The site on this target, a polymerase nucleotidyl transferase domain-containing protein from Flavobacterium, mixes greasy side chains with acids and bases. A binder has to cover the nonpolar surface without stranding the charges beside it. All structures and effects on binding described here come from computational prediction, and none from laboratory measurement.

Target sequence: MEVNIINEIKTIAERYCDHSFFVFGSYITNGKTYGDIDILIIYKTIDHIEQIRRDFQKINSYEIFHLMFLSYEEEEEIKFIKKVEAVDISGNWQL

Starting binder, a 113-residue nanobody: EVQLVESGGGVVQPGGSLRLSCVASRILTDRSLMAWYRQTPGNQRDWLATITKEDKTSYADSVKGRFTVSRDNAKNTVYLQMNSLRPEDTALYYCRDYNRLYWGQGTLVTVSS

Structure prediction before any mutation:
Amino acid sequence: MEVNIINEIKTIAERYCDHSFFVFGSYITNGKTYGDIDILIIYKTIDHIEQIRRDFQKINSYEIFHLMFLSYEEEEEIKFIKKVEAVDISGNWQL
Amino acid sequence: EVQLVESGGGVVQPGGSLRLSCVASRILTDRSLMAWYRQTPGNQRDWLATITKEDKTSYADSVKGRFTVSRDNAKNTVYLQMNSLRPEDTALYYCRDYNRLYWGQGTLVTVSS
């Protein structure tokens, strides 16, 4: 079992304080740490998205990350966080 | 990199129906959320509908009750069934997986009397 995968994700999230990072999907519902981990990023600027992808690729883990990017406006329209009960791991999300 | 290809657009009279398709180049089950958008010239793209990999759907008020989003994982395809079409539905229609940053070519729907 990979220990501290959540801490690795939090470390990445700290580099992008105006973005919000969430975990959702089977990682949350099953309690297992193998397989795909779904990450939701609510972004403020599109310029950081490729850097975020590279940061996740550097995590030394056998886990596969599926990244999903929503702007604040898209989340307001779709309300995906509530729909999938995503867990805020960055601490940046307000209402 | 995933490519999404929209198709199924065409010319239809008011009150008519069309079904749009969005074919993904990779396994669709890796996509937690798929969406349909549309755009008229000179305007921003408008969100229309979403579907999760658990088949949960949501719709913009402007299309609720007339449009239905669905998916067929065996074909890596998401559909938009559009019924009771109106002239204001005339637009270029796009699908989105929220992973890629760019938009495809879309598929044109023209509703004219």
């Amino acid at each position: 079992m990979e220990v501290n995968i959540i801490n690795e994700i939090k470390t990445i999230a700290e580099r992008y304080c105006d973005h919000s990072f969430f975990v959702f999907g089977s990682y949350i519902t099953n309690g297992k740490t193998y397989g795909d981990i779904d990450i939701l990023i609510i972004y403020k600027t599109i310029d950081h998205i490729e850097q975020i992808r590279r940061d996740f690729q550097k995590i030394n883990s056998y886990e596969i990350f599926h990244l999903m990017f929503l702007s604040y406006e898209e989340e307001e329209e779709i309300k995906f966080i509530k729909k999938v009960e995503a867990v805020d791991i960055s601490g940046n999300w307000q209402l | 990199e995933v490519q999404l290809v929209e198709s199924g657009g065409g010319v239809v009279q008011p009150g008519g129906s069309l079904r749009l398709s969005c074919v993904a180049s990779r396994i669709l089950t890796d996509r937690s959320l798929m969406a349909w958008y549309r755009q008229t010239p000179g305007n921003q793209r408008d969100w229309l509908a979403t579907i999760t990999k658990e088949d949960k759907t949501s719709y913009a008020d402007s299309v609720k009750g007339r449009f239905t989003v669905s998916r067929d994982n065996a074909k890596n395809t998401v559909y938009l069934q559009m019924n009771s079409l109106r002239p204001e539905d005339t637009a270029l229609y796009y699908c989105r997986d929220y992973n890629r940053l760019y938009w495809g070519q879309g598929t044109l729907v023209t509703v004219s009397s």

Numbering runs sequentially along each chain rather than by an antibody scheme. At the start, the binder's L33, W47, T50 and Y98 cover a nonpolar patch that includes the target's M68, L70, I78 and F80. The binder's K53 and R96 pair with the target's D38 and E74, respectively.

## Variant 1: D30N

The modeled complex suggests that D30N leaves binding about where it starts. The binder's D30, in CDR1, only grazes target H66, and N30 has no steady contact, so the charge seems to matter little. The edit is not kept.

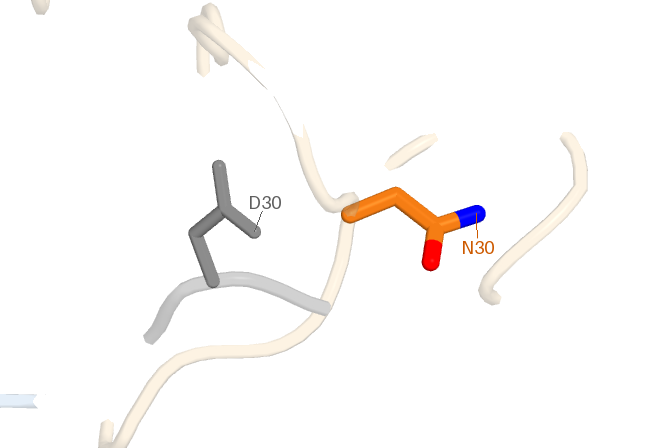
D30N with the old binder laid onto the new pose and no target residue near enough to draw; close-ups show old side chains in gray, new ones in orange and target residues in blue. These views use one predicted model apiece and draw its polar contacts as dashes; some don't hold up in repeat predictions, and the text doesn't count them.

## Variant 2: S58N+Y98E

With S58N+Y98E applied, predicted binding is sharply reduced, and no reliable pose emerges. The binder's S58, in CDR2, had hydrogen-bonded to target K83. Its Y98, in CDR3, had rested on target M68, L70, E74 and I78, with a backbone-to-backbone hydrogen bond to F69. An acid plausibly suits that mostly nonpolar spot poorly, but the edits cannot be separated. Both are dropped.

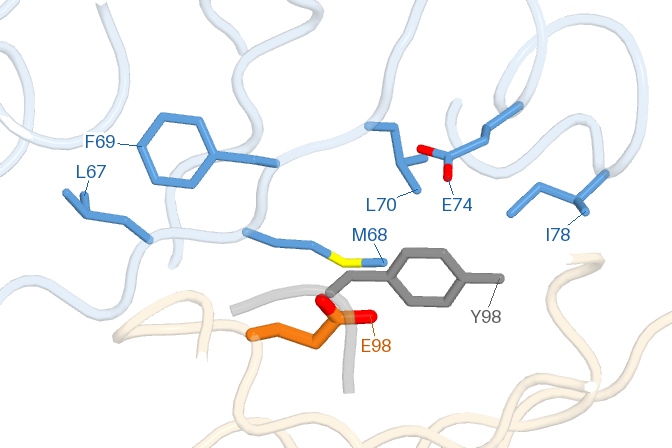
Y98E with target L67, M68, F69, L70, E74 and I78.

## Variant 3: S32K+T50S

Carrying S32K+T50S, the binder is expected to bind worse than the starting design. In CDR1, K32 turns serine's hydrogen bond with target D38 into a salt bridge, but the binder's K53 loses its own bridge to that acid. In CDR2, S50 lacks threonine's methyl group and nearly loses touch with target I78. Either effect could be costly, and neither edit stays.

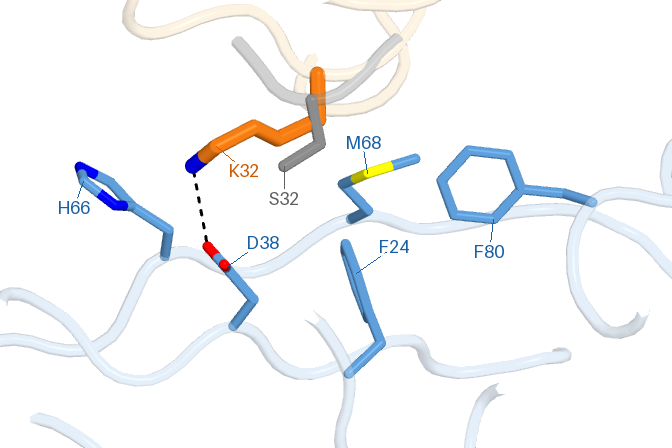
S32K with target F24, D38, H66, M68 and F80.

## Variant 4: S58D

The model suggests that S58D does not appreciably change binding. A salt bridge to target K83 replaces the hydrogen bond, perhaps gaining only as much as it costs to strip water from the charges. The starting design remains the best so far.

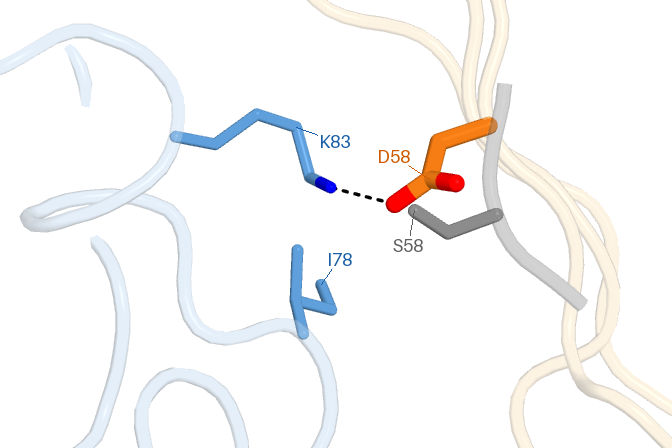
S58D with target I78 and K83.

## Variant 5: K56I+N99M

With K56I+N99M applied, predicted binding is enhanced. In CDR3, M99 keeps the backbone hydrogen bond to target R53, gives up asparagine's bond to the backbone of target L67, and lies against H66. In CDR2, I56 brushes target K83 as lightly as the lysine did, but without its like charge.

Elsewhere, binder T52 gains target F80, while binder L33 and Y98 lose target M68 and E74, respectively. Neither edit can be credited alone, and the pair becomes the best design so far.

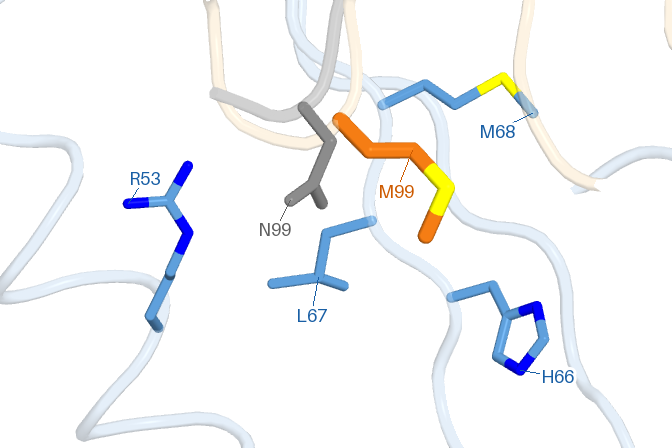
N99M with target R53, H66, L67 and M68.

## Variant 6: S32T+S58G

Carrying S32T+S58G, the binder is predicted to bind worse than the best design so far. T32 presses on target F24, M68 and F80, where serine only skimmed M68, and G58 gives up the hydrogen bond and packing with target K83. The binder's T52 and M99 also lose their packing, although L33 and Y98 recover theirs. The pair is discarded.

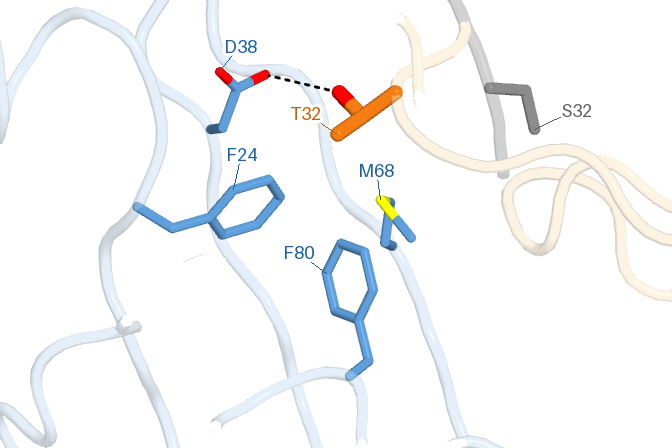
S32T with target F24, D38, M68 and F80.

## Variant 7: R100E

The modeled complex suggests that R100E leaves binding much the same. The edit removes a CDR3 positive charge near target R53, but E100 scarcely reaches that arginine. Binder D30 also comes close to target D36, another like-charge pairing that may offset the relief. R100 stays.

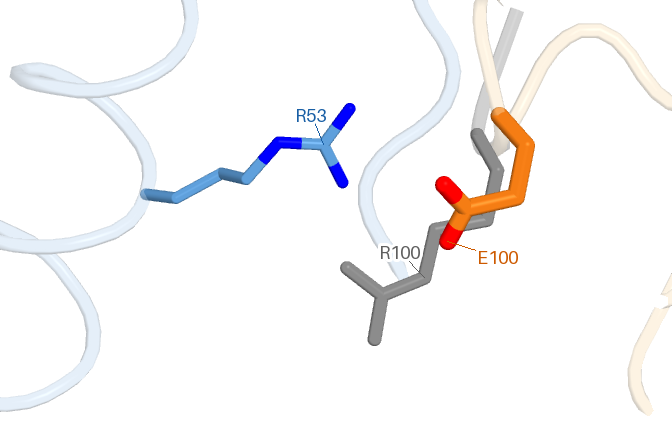
R100E with target R53.

## Variant 8: R96K+Y98M

With R96K+Y98M applied, binding is presumably maintained in the model. In CDR3, K96 preserves the salt bridge to target E74, and M98 preserves both the backbone bond to target F69 and the packing on L70. A lysine and a flexible nonpolar chain apparently suffice together, but offer no advantage and are not kept.

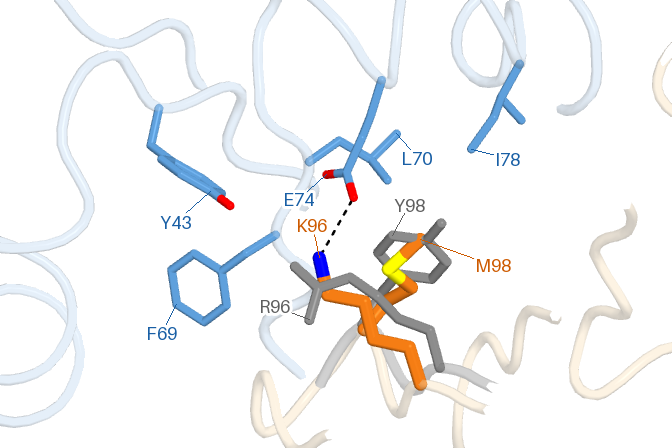
R96K+Y98M with target Y43, F69, L70, E74 and I78.

## Variant 9: T50M+R100G

Carrying T50M+R100G, the binder is expected to bind worse than the best design so far. M50 retains target I78 and extends to K83, while G100 removes the like charge near target R53. These contacts look harmless and do not explain the loss. Both edits are dropped.

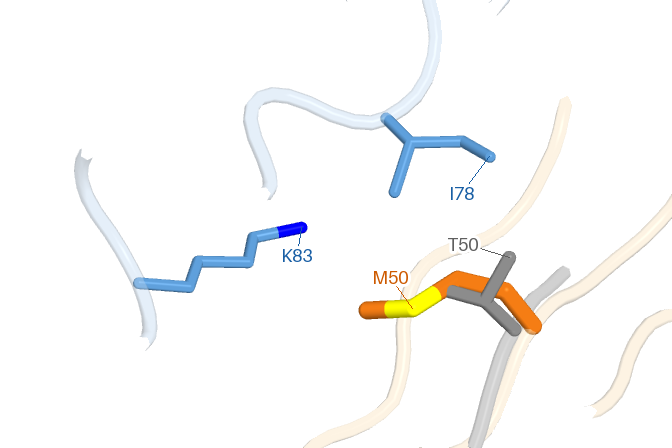
T50M with target I78 and K83.

## Variant 10: Y98I

The model suggests that Y98I greatly loosens binding, leaving no dependable pose. Tyrosine had held the backbone bond to target F69 and packed on L70. Methionine managed both alongside R96K, so isoleucine's branching near the backbone may be the obstacle. Y98 stays.

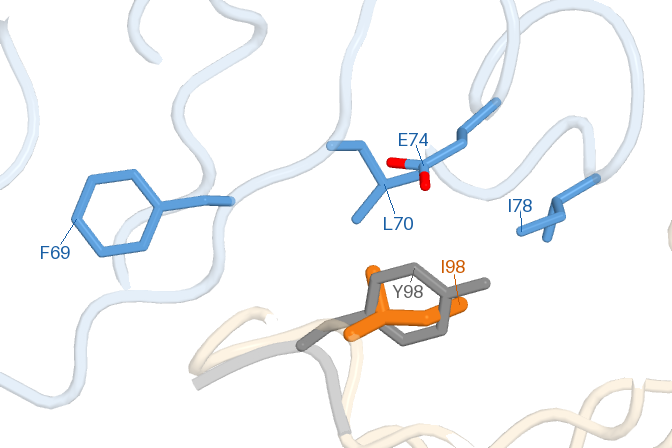
Y98I laid onto the earlier design's pose, with target F69, L70, E74 and I78.

## Variant 11: S58G

With S58G applied alone, predicted binding is enhanced. Glycine loses serine's hydrogen bond to target K83 and makes only glancing contact, but binder I56 now packs on that lysine. Removing the side chain may let CDR2 settle closer. The result also points to S32T, alone or in combination, as the liability in variant 6. S58G joins the best design so far.

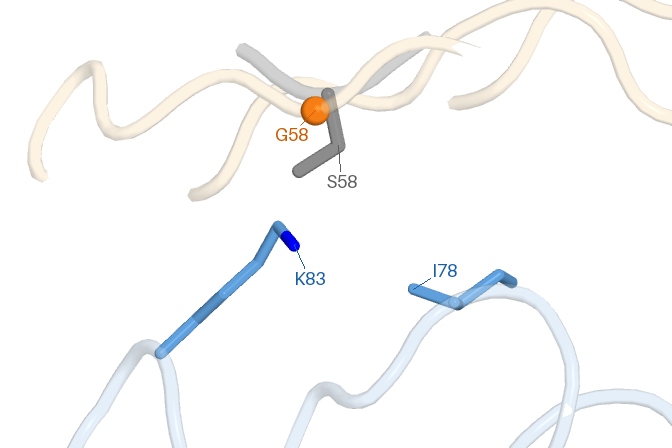
S58G with target I78 and K83.

## Variant 12: T29F

Carrying T29F, the binder is predicted to bind better than the best design so far. Neither residue at this CDR1 position steadily touches the target, so the effect is probably indirect, perhaps through loop shape. Binder R31 gains a salt bridge to target D38, binder L33 trades target L70 for M68, and binder L101 leaves target I46. The edit is carried forward.

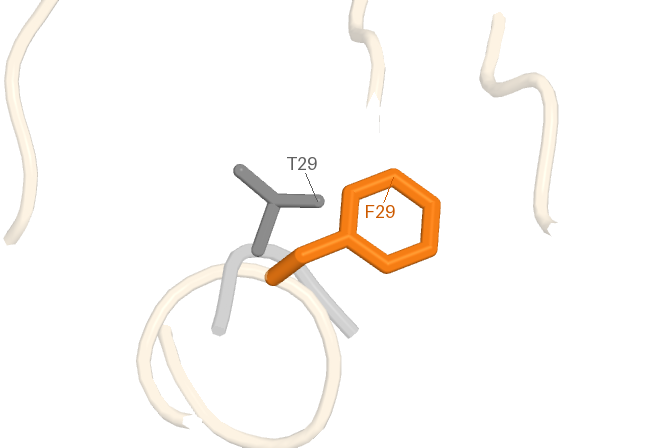
T29F, with no target residue near enough to draw.

## Variant 13: T52Y+T57N

The modeled complex suggests that T52Y+T57N, both in CDR2, makes little difference to binding. Y52 spreads from target F80 onto F24, M68 and V84, while N57 stays at the fringe of K83. Binder K53 loses its bridge to target D38 and binder L33 loses target I78, which may cancel the added packing. Neither edit is kept.

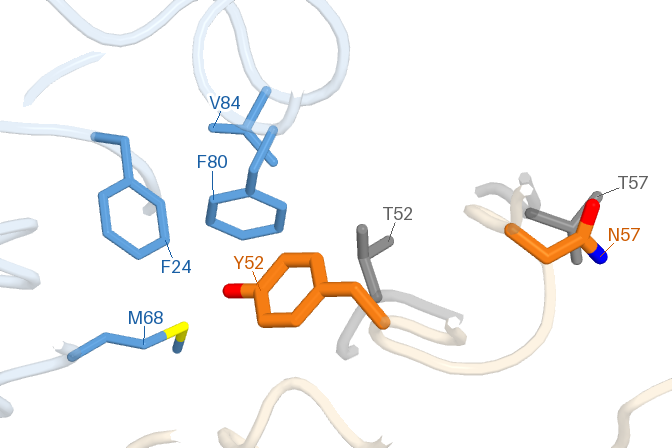
T52Y+T57N with target F24, M68, F80 and V84.

## Variant 14: Y98R

With Y98R applied, predicted binding falls steeply and the pose becomes uncertain. Arginine puts a charge where tyrosine lay on target L70 and I78, a likely mismatch despite the target's nearby E74. The edit is discarded.

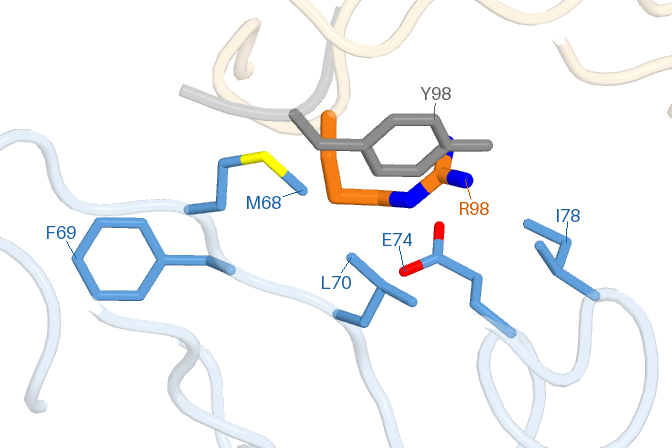
Y98R laid onto the earlier design's pose, with target M68, F69, L70, E74 and I78.

## Variant 15: R31I

Carrying R31I, the binder is expected to bind worse than the best design so far. In CDR1, R31 had formed salt bridges with target D36 and D38 and lain against D36 and H66, whereas I31 makes no lasting contact. This acidic patch appears to reward a long, positive side chain, and R31 stays.

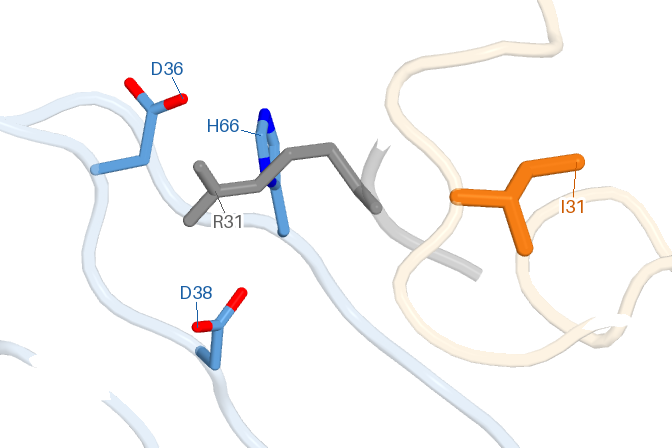
R31I with target D36, D38 and H66.

## Variant 16: Y98L

The model suggests that Y98L greatly loosens binding, with no trustworthy pose. Leucine is nonpolar, yet fails to reproduce tyrosine's fit on target L70 and I78. Taken with isoleucine and methionine, this implies that shape matters, with a flat ring or unbranched chain fitting where a branched one does not. The edit is dropped.

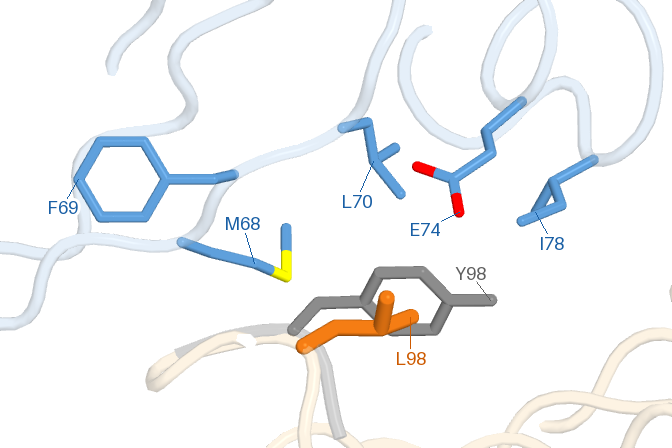
Y98L laid onto the earlier design's pose, with target M68, F69, L70, E74 and I78.

## What this target wants

The best design overall is variant 12, carrying T29F+K56I+S58G+N99M. It is predicted to bind far better than the start, with a confidently modeled interface.

Final sequence: EVQLVESGGGVVQPGGSLRLSCVASRILFDRSLMAWYRQTPGNQRDWLATITKEDITGYADSVKGRFTVSRDNAKNTVYLQMNSLRPEDTALYYCRDYMRLYWGQGTLVTVSS

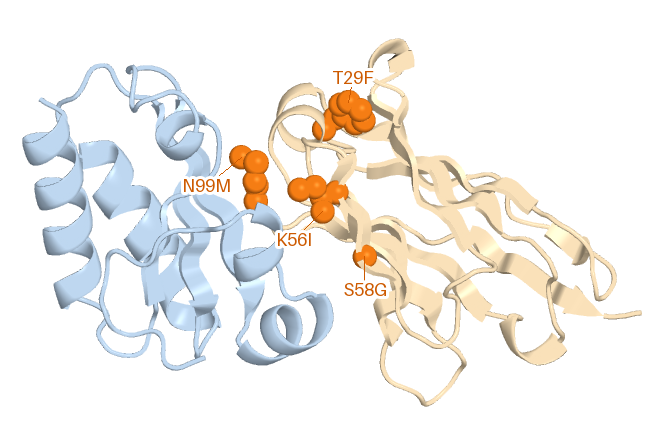
The final complex, with the target pale blue, the binder pale orange and side chains that differ from the start as orange spheres.

The predictions favor a nonpolar core with positive charges around it. Binder Y98 anchors the core, packing on target L70 and I78 and pairing backbones with F69. Methionine is the only replacement tolerated there, tested together with R96K. Binder L33, framework W47, T50 and T52 cover the rest of the patch around target M68, I78 and F80.

The target's acids are best met by bases: binder R31 at D36 and D38, K53 at D38, and R96 at E74. Near target K83, the predictions favor glycine at binder position 58 over a polar partner. They also favor binder I56 and M99 as a pair, against target K83 and H66, and binder F29 despite its lack of direct contact.

The predictions argue against charged or branched aliphatic residues at binder position 98, and against losing R31. Enlarging binder S32 or replacing T50 also looks risky, although those edits were only tested in pairs. Added contacts are no guarantee of tighter predicted binding, especially when existing ones are displaced.